The target was a bacterial Ig domain-containing protein from the Terrabacteria group, with the sequence: MLVPLWLRLRGNRASRLVLLWAWLLAACASLQLTPTITFPSPDATFPVGVIPVQGTGAAGTAVEVLVDGSVAGAATVNDQGTWLVNLSFDTPAVRQISARIRDADGQTGIETEPIQVTITAPAVPAVQPPTLELPADPVAGEIVLRGTSETMSMVVVIINESPMGAYTLSGTEREWSIPVTLAAGEYRVRVLAMEPNTLSVFAESPPVTLRVRE

The starting design was a 93-residue minibinder: DDLSEEELRRRIRELYRELERLKRRYANLLRERGYDIGESPIPIFVVDENGNARGAFPYVDDDDEELRRIRREFMRKAPEFFRLLAELLRRRR

A model of the two together, with the target as the first chain:
């Protein structure tokens, strides 16, 4: 009667060994010749411009990134098992992105499951302008400027018309923080949101006067 | 130097990509060593008013030669990036 339970535990012991070996194979599978795409997410939407396509693979291997079945870029997987290829999209369209390994003889591995990405018309400036949060009564020395901006942008702090710091937002980040060193004085401070690959400014904060005390 | 706008943008993009690779390598080494540094741990290019780089790298044991080498290379390259960026922004005024 309990033979089924004992057999389930014995079967579970064999299943545990298979699961352990599957876990070991899955851990080693990060070294397979088939890459993965970790960014962008399936069905993501971007304006025309440059998109960083990122993924994983076996260190030291070449990865080709395909758009609609044609090679659009390539990279070498770094010693951390990651890669990045910046792709330029100049025309609104729905595109299919995939990746594969290419060996030294020019032979290619299995292509990943394609992901769909929608490319839209150029972004409208100031859709989500960056914000700038200044300390109320700053003293000369290190002053931390803070704010928000759209993710996947480079925030540039402009002080007296000179760029003094940059913060690249990635993933789901929307908050930034930049420490600057300022002597006592009066400064005009503003923030730009830039697309880092095209170097387009797509939004900016109003300038604010910052008075720094001794 | 009187770079064309096209050459100026090309140089800025090359420096940006290089600086971002250095930041990612630094972050990956920190994670490998067990630091919990979040999703985007080294986002900041900072210069002072004289254009000298002030990297905002997370504090770690400075005995690590690889981390020091990455910081040093970043600090050597970041001033040029900001100088060229300043020039690009000046031309757009």
């Amino acid at each position: 009667m309990l033979v089924p339970l004992w057999l389930r535990l014995r079967g579970n012991r064999a299943s545990r060994l298979v699961l352990l070996w599957a876990w070991l194979l899955a851990a080693c599978a990060s070294l397979q010749l088939t890459p993965t795409i970790t960014f962008p997410s399936p069905d993501a939407t971007f304006p025309v411009g440059v998109i960083p396509v990122q993924g994983t693979g076996a260190a030291g291997t070449a990865v080709e990134v395909l758009v609609d079945g044609s090679v659009a870029g390539a990279a070498t997987v770094n010693d951390q098992g990651t890669w990045l290829v910046n792709l330029s999209f100049d025309t609104p369209a729905v595109r299919q992105i995939s990746a594969r390994i290419r060996d030294a003889d020019g032979q290619t591995g299995i292509e990943t499951e394609p992901i769909q990405v929608t490319i839209t018309a150029p972004a409208v400036p100031a859709v989500q302008p960056p914000t700038l949060e200044l300390p109320a009564d700053p003293v000369a020395g290190e002053i931390v400027l803070r704010g928000t901006s759209e993710t996947m942008s480079m925030v540039v702090v402009i002080i007296n018309e000179s760029p003094m710091g940059a913060y690249t937002l990635s993933g789901t980040e929307r908050e930034w923080s930049i420490p600057v060193t300022l002597a006592a004085g009066e400064y005009r401070v503003r923030v730009l949101a830039m697309e880092p690959n095209t170097l387009s400014v797509f939004a900016e904060s109003p300038p604010v006067t910052l008075r720094v005390r001794e | 130097d009187d770079l064309s706008e096209e050459e100026l943008r090309r140089r800025i993009r090359e420096l940006y990509r290089e600086l971002e690779r250095l930041k990612r390598r630094y972050a990956n080494l920190l994670r490998e060593r067990g630091y919990d540094i979040g999703e985007s741990p080294i986002p900041i290019f900072v210069v002072d008013e004289n254009g000298n780089a002030r990297g905002a790298f997370p504090y770690v044991d400075d005995d690590d030669e690889e981390l020091r080498r990455i910081r040093r290379e970043f600090m050597r390259k970041a001033p040029e990036f900001f100088r060229l960026l300043a020039e690009l922004l000046r031309r757009r005024r």

The site comprised a stretch of target β-strands and the neighbouring loops. Binder F45 and V47, on a strand, paired backbone to backbone with target A166 and M164. The binder's first helix lay against target M154, T168 and the P196–L199 loop, while its second helix covered a nonpolar surface including V156, P163, L192 and M194. All structures and outcomes described here were computed predictions, and none came from an experiment. Each round applied one or more swaps to the baseline, the best design up to that point, and was compared with it.

In round 1, L85D/L88I ranked far lower than the starting design. Both leucines belonged to the second helix, where L85 rested on target V156 and M194 and L88 on target L199. The variant could not be placed reliably on the target. Burying a charged aspartate among nonpolar side chains was a likely cause, although its effect was not separated from that of L88I.

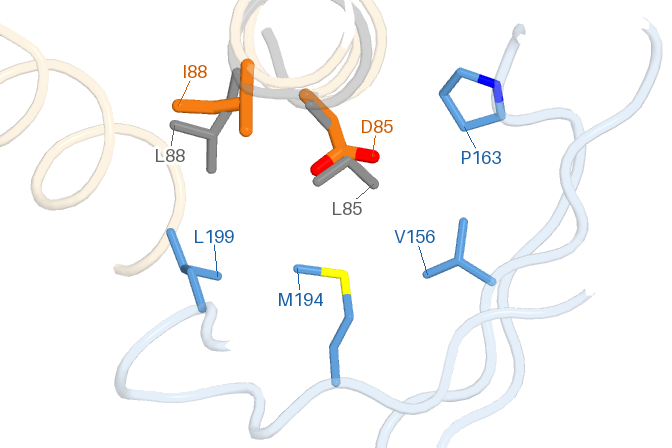
L85D/L88I is laid onto the earlier pose, with old side chains in gray, new ones in orange and target V156, P163, M194 and L199 in blue. Throughout, dashed lines are the polar contacts of just the one model drawn; only those that persist from model to model count as bonds in the text.

L89Q, in round 2, was predicted to be strongly deleterious. Binder L89, a turn further along the same helix, had contacted target L192, and the glutamine variant had no dependable binding pose. Because glutamine is similar in size to leucine but polar, this single swap suggested that the position needed a hydrophobic side chain.

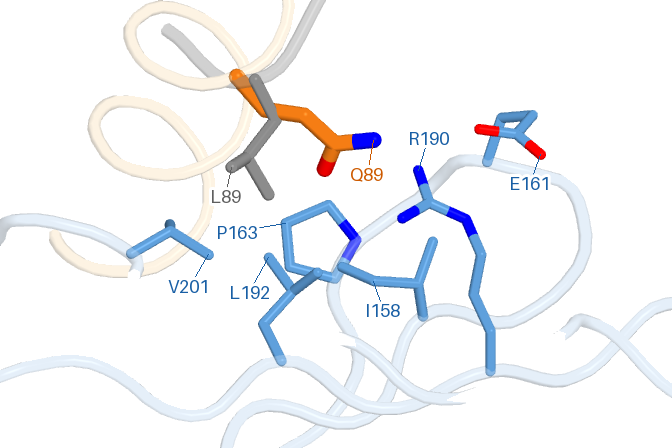
L89Q is shown with target I158, E161, P163, R190, L192 and V201.

Round 3 combined I12Q/V47A, which was expected to be a much weaker binder. I12 in the first helix had leaned on target L199, and V47 had both packed against target M164 and paired with its backbone. The variant's position on the target was uncertain. Each swap removed nonpolar surface from the interface, so either could have been responsible.

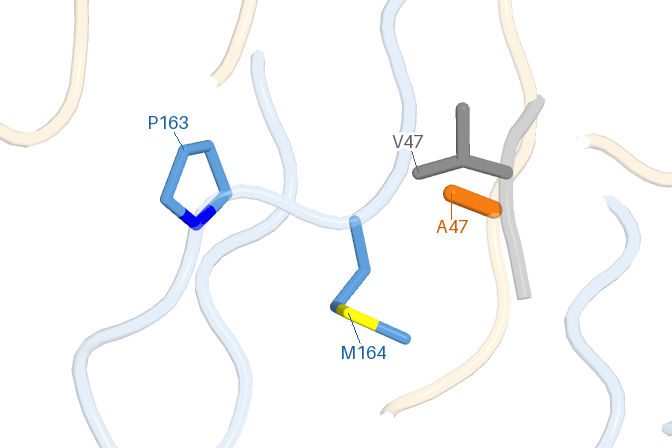
V47A is shown beside target P163 and M164.

In round 4, P41K/V46S ranked higher and became the baseline. On the binder strand, V46 had only grazed target M164, G165, I178 and P179, whereas S46 formed a hydrogen bond to the backbone of P179. Neither proline nor lysine at loop position 41 held a consistent target contact at this stage. Elsewhere, binder I44 gained packing against target I178, and binder R93 lost its hydrogen bond to the backbone of target E161. A small hydroxyl side chain plausibly suited the available target backbone better than valine, but removing the proline could also have helped by freeing the loop.

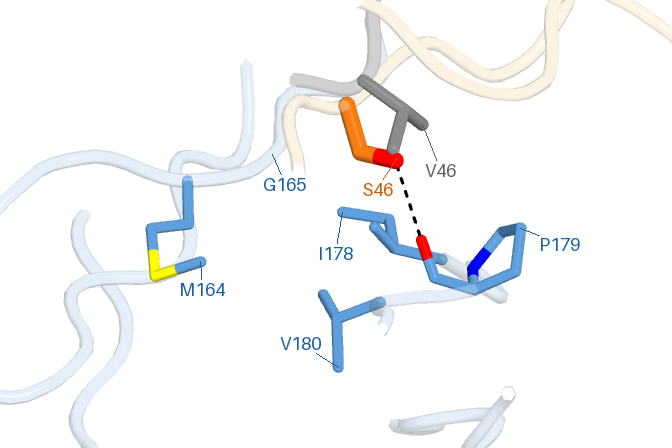
V46S is shown with target M164, G165, I178, P179 and V180.

R9I/L85W ranked far below the new baseline in round 5. R9 in the first helix had hydrogen-bonded to the backbone of target T198 and L199, and L85 had fitted among target V156, P163 and M194. No reliable pose emerged for the variant. Isoleucine cannot make arginine's side-chain hydrogen bonds, and tryptophan may have been too large for the space that leucine filled.

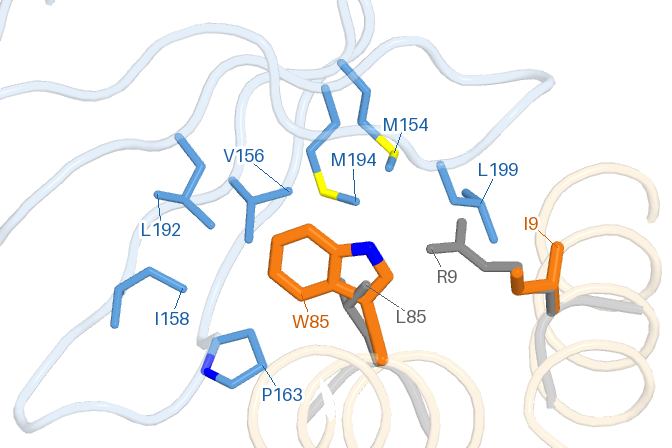
R9I/L85W is laid onto the earlier pose, near target residues including V156, P163, M194 and L199.

Round 6 tested I42G, which was predicted to be neutral and was not kept. I42, in the loop before the binder strand, had no persistent contact with the target, and glycine only brushed target T168. The isoleucine side chain therefore appeared to contribute little in this baseline.

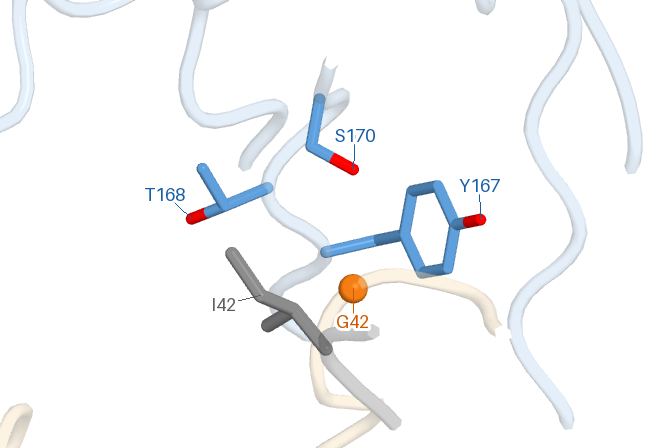
I42G is shown near target Y167, T168 and S170.

In round 7, S40R/I44L ranked about level with the baseline, which stayed in place. Loop position 40 made no steady contact here as either serine or arginine. On the strand, L44 retained the packing of I44 against target Y167, S177 and P179, though not I178. That surface seemed to tolerate a differently branched hydrophobic side chain.

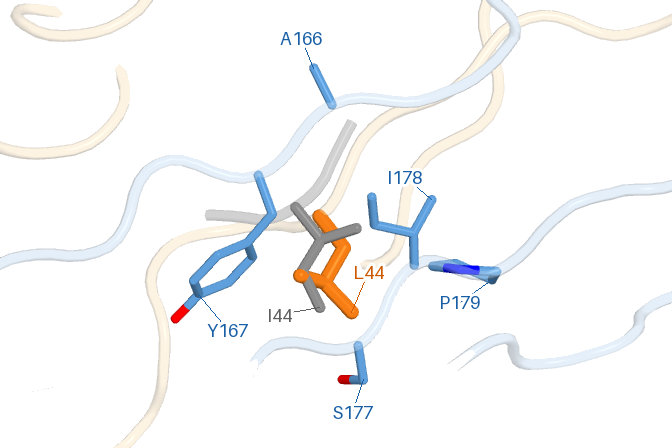
I44L is shown with target A166, Y167, S177, I178 and P179.

V47I/A86K, in round 8, was expected to bind about as well as the baseline and was not adopted. I47 preserved the backbone pairing and packing with target M164. In the second helix, K86 lay against target P163 as alanine had, and added a hydrogen bond to target S162. The added bond brought no evident benefit, perhaps because restraining a flexible lysine offset it.

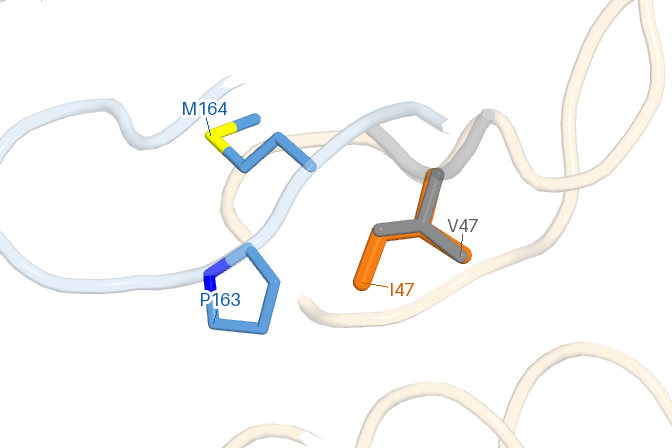
V47I is shown beside target P163 and M164.

Round 9 introduced F81Y/L88V, which ranked lower. Position 81 in the second helix made only marginal contact with target M154 with either ring, and V88 still reached target L199. However, binder R9 lost its hydrogen bond to the L199 backbone, binder R13 lost its packing on L199, and binder I44 no longer packed against target I178. The shorter valine may have altered how the helices enclosed L199, although the tyrosine could not be excluded as a cause.

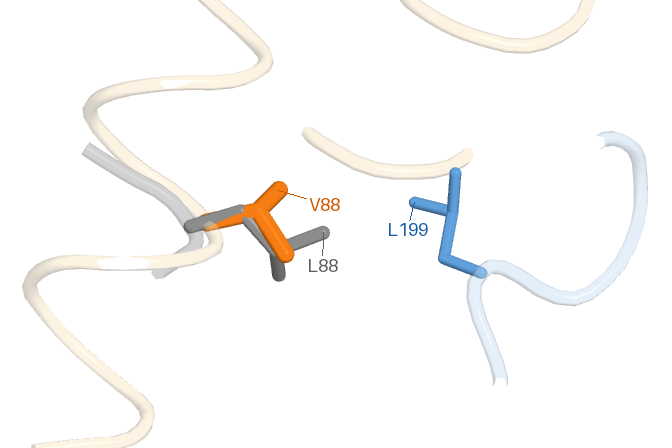
L88V is shown next to target L199.

In round 10, E49P/L85G was predicted to be highly deleterious. E49, in the loop after the binder strand, had hydrogen-bonded to target Y187, while L85 had covered target V156, P163 and M194. The modelled complex was too uncertain to assign new contacts. Proline removed the hydrogen-bonding carboxylate, and glycine both removed a hydrophobic side chain and risked destabilising the helix, so either swap could explain the decline.

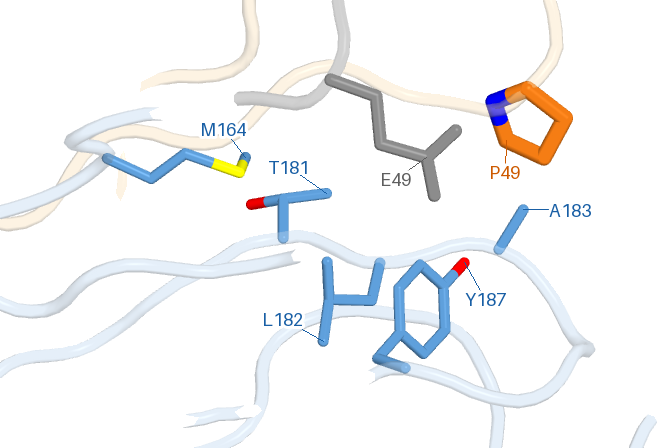
E49P is laid onto the earlier pose, with target M164, T181, L182, A183 and Y187.

The single swap I44F left the ranking essentially unchanged in round 11 and was not carried forward. Phenylalanine kept the contacts with target Y167 and P179 but gave up those with S177 and I178. Meanwhile, binder P43 gained packing on target Y167 and a backbone hydrogen bond with target T168. These changes may have balanced, consistent with the tolerance seen for leucine at position 44.

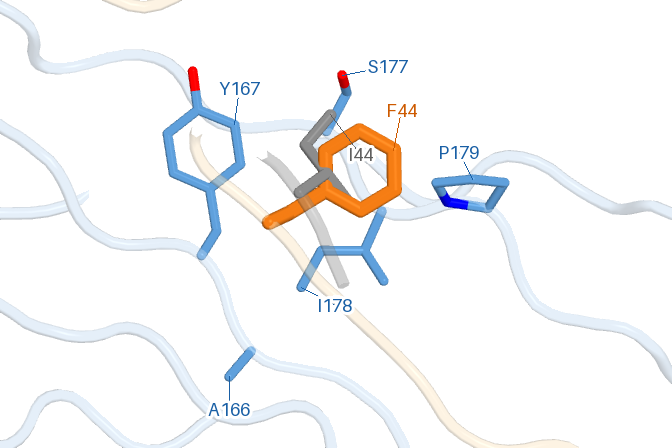
I44F is shown with target A166, Y167, S177, I178 and P179.

Round 12 produced R54Y/L89T, expected to be a far weaker binder. In the binder loop, R54 had formed a salt bridge with target E142, and tyrosine replaced it with hydrogen bonding to target T181, including its backbone. L89 had packed against target P163 and L192, which the smaller, more polar threonine scarcely reached. The result agreed with the apparent need for a hydrophobic residue at 89 in round 2, but the lost salt bridge may also have mattered.

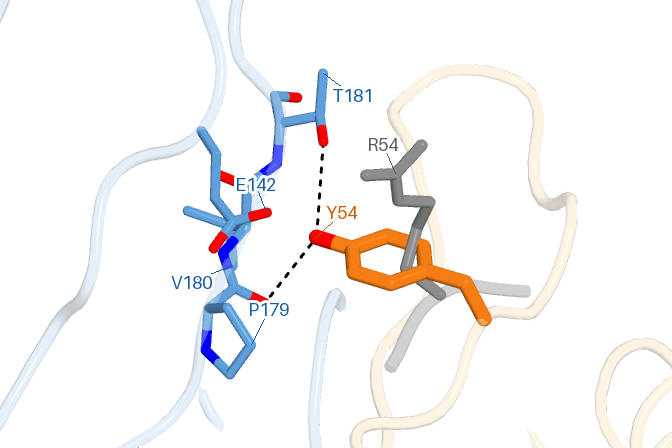
R54Y is shown with target E142, P179, V180 and T181.

In round 13, I42A/L85I ranked lower than the baseline. Position 42 lacked a stable target contact before and after. I85 still met target P163 but lost the packing of leucine against V156 and M194. Since glycine at 42 had been neutral in this same baseline, L85I was the likelier cause, suggesting that side-chain shape mattered at 85 as well as hydrophobicity.

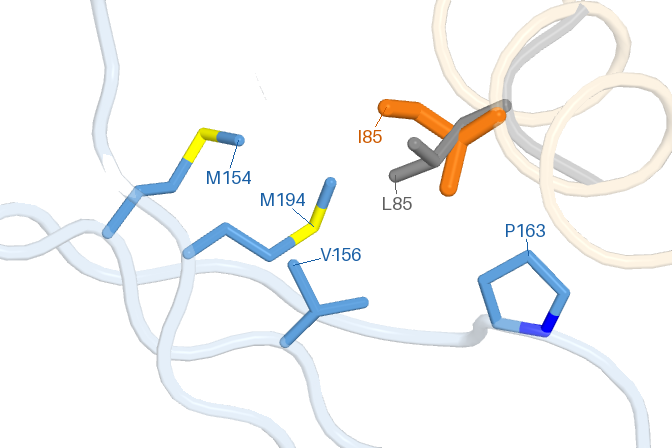
L85I is shown with target M154, V156, P163 and M194.

F45G, in round 14, was predicted to be beneficial and entered the baseline. F45 had rested its ring on target A166 while pairing with that residue's backbone, and glycine kept only the pairing. Neighbouring binder I44 gained its own backbone hydrogen bond with A166 and packed against target M154 and A166, leaving I178 and P179. Removing the bulky ring may have let the strand settle into a better fit along the target, even though glycine is usually unfavourable in strands.

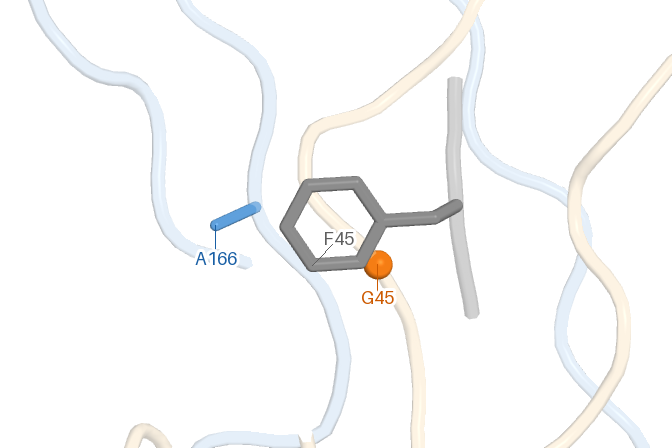
F45G is shown beside target A166.

Round 15 tested S40V/Y59F, which ranked higher, and both swaps were carried forward. S40 had made a backbone hydrogen bond with target Y167 in the preceding baseline, whereas V40 had no lasting target contact. Loop position 59 had none with either ring, and binder I44 lost packing on target Y167 and T168. The contacts did not explain the improvement, and neither swap could be credited alone.

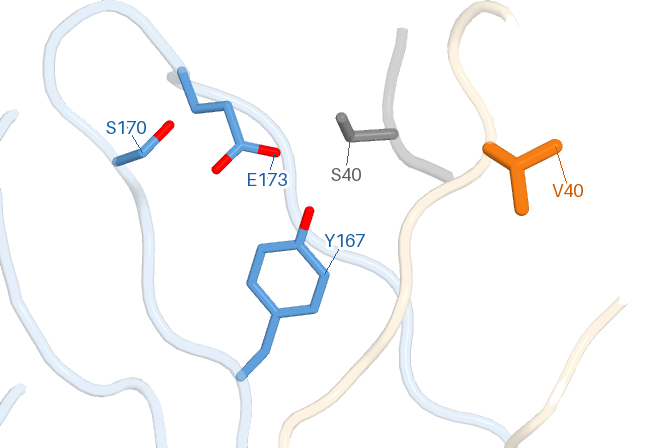
S40V is shown near target Y167, S170 and E173.

In round 16, Y16N/F57I was expected to be a weaker binder. Y16 in the first helix had packed against target M154 and P196 and hydrogen-bonded to target T168, but asparagine made only glancing contact with them. Loop position 57 did not steadily engage the target in either form, and binder I44 regained packing on target Y167 and T168. Asparagine probably lacked the reach and ring surface of tyrosine, although F57I could have contributed.

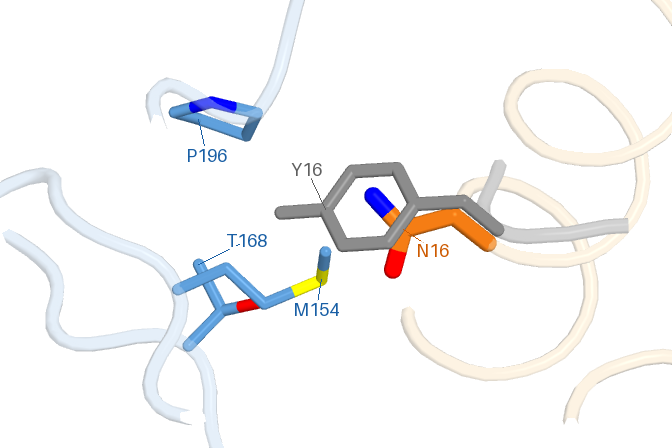
Y16N is shown with target M154, T168 and P196.

I42G/F57I was predicted to be deleterious in round 17. Position 42 only skimmed target Y167 before and after, and position 57 again had no regular contact. Binder K41, which by now lay against target Y167 and hydrogen-bonded to the backbone of target E175, lost those interactions and met target E173 instead. Binder E20 also lost packing on target T168. The effect thus seemed indirect. F57I was shared with the preceding round and may have disturbed the binder's own fold, but I42G, though neutral earlier, could have loosened the loop in this baseline.

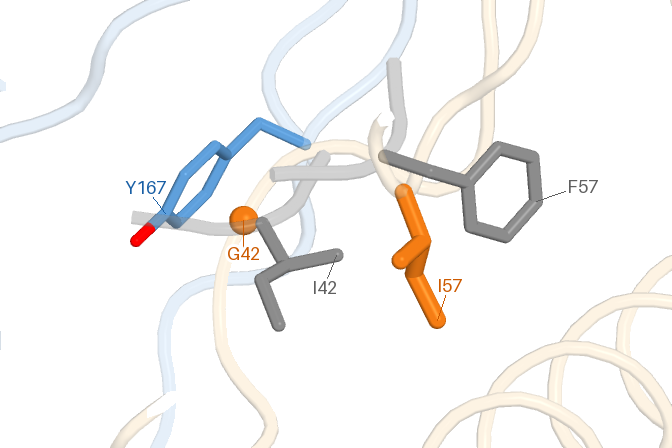
I42G/F57I is shown with target Y167.

The best design was the baseline established in round 15, which carried S40V/P41K/F45G/V46S/Y59F. It ranked far higher than the starting design, and its interface was predicted with confidence.

Its sequence was: DDLSEEELRRRIRELYRELERLKRRYANLLRERGYDIGEVKIPIGSVDENGNARGAFPFVDDDDEELRRIRREFMRKAPEFFRLLAELLRRRR

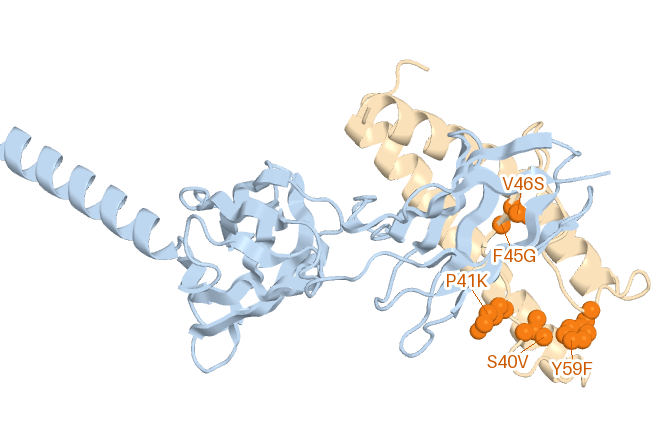
The whole final complex is shown with the target in pale blue, the binder in pale orange and the side chains that differ from the start as orange spheres.

Overall, the predictions favoured a binder that combined hydrophobic helix contacts with strand pairing. In the second helix, they favoured leucine at 85 against target V156, P163 and M194, and leucine at 89 against target L192, with F82 covering target P163–A166. Binder R9, I12, R13 and L88 surrounded target L199, with R9 also bonding to that loop's backbone. Y16 supplied both a ring for target M154 and P196 and a hydrogen bond to T168.

Along the binder strand, the predictions favoured backbone pairing with target M164 and A166, glycine over phenylalanine at 45, and valine or isoleucine at 47. Isoleucine, leucine and phenylalanine were comparable at 44 when tested. Serine at 46, bonded to the target P179 backbone, was favoured together with lysine at 41, which ultimately lay against target Y167 and E175–S177. Binder E49 and R93 provided polar contacts to target Y187 and E161, and V40 with F59 was preferred for reasons the contacts did not reveal.

The clearest change to avoid was a polar residue at 89. The predictions also disfavoured every design that replaced L85, whether with a charged, bulky, β-branched or minimal residue, as well as those that altered R9, I12, Y16, F57 or L88, although that evidence came from paired swaps.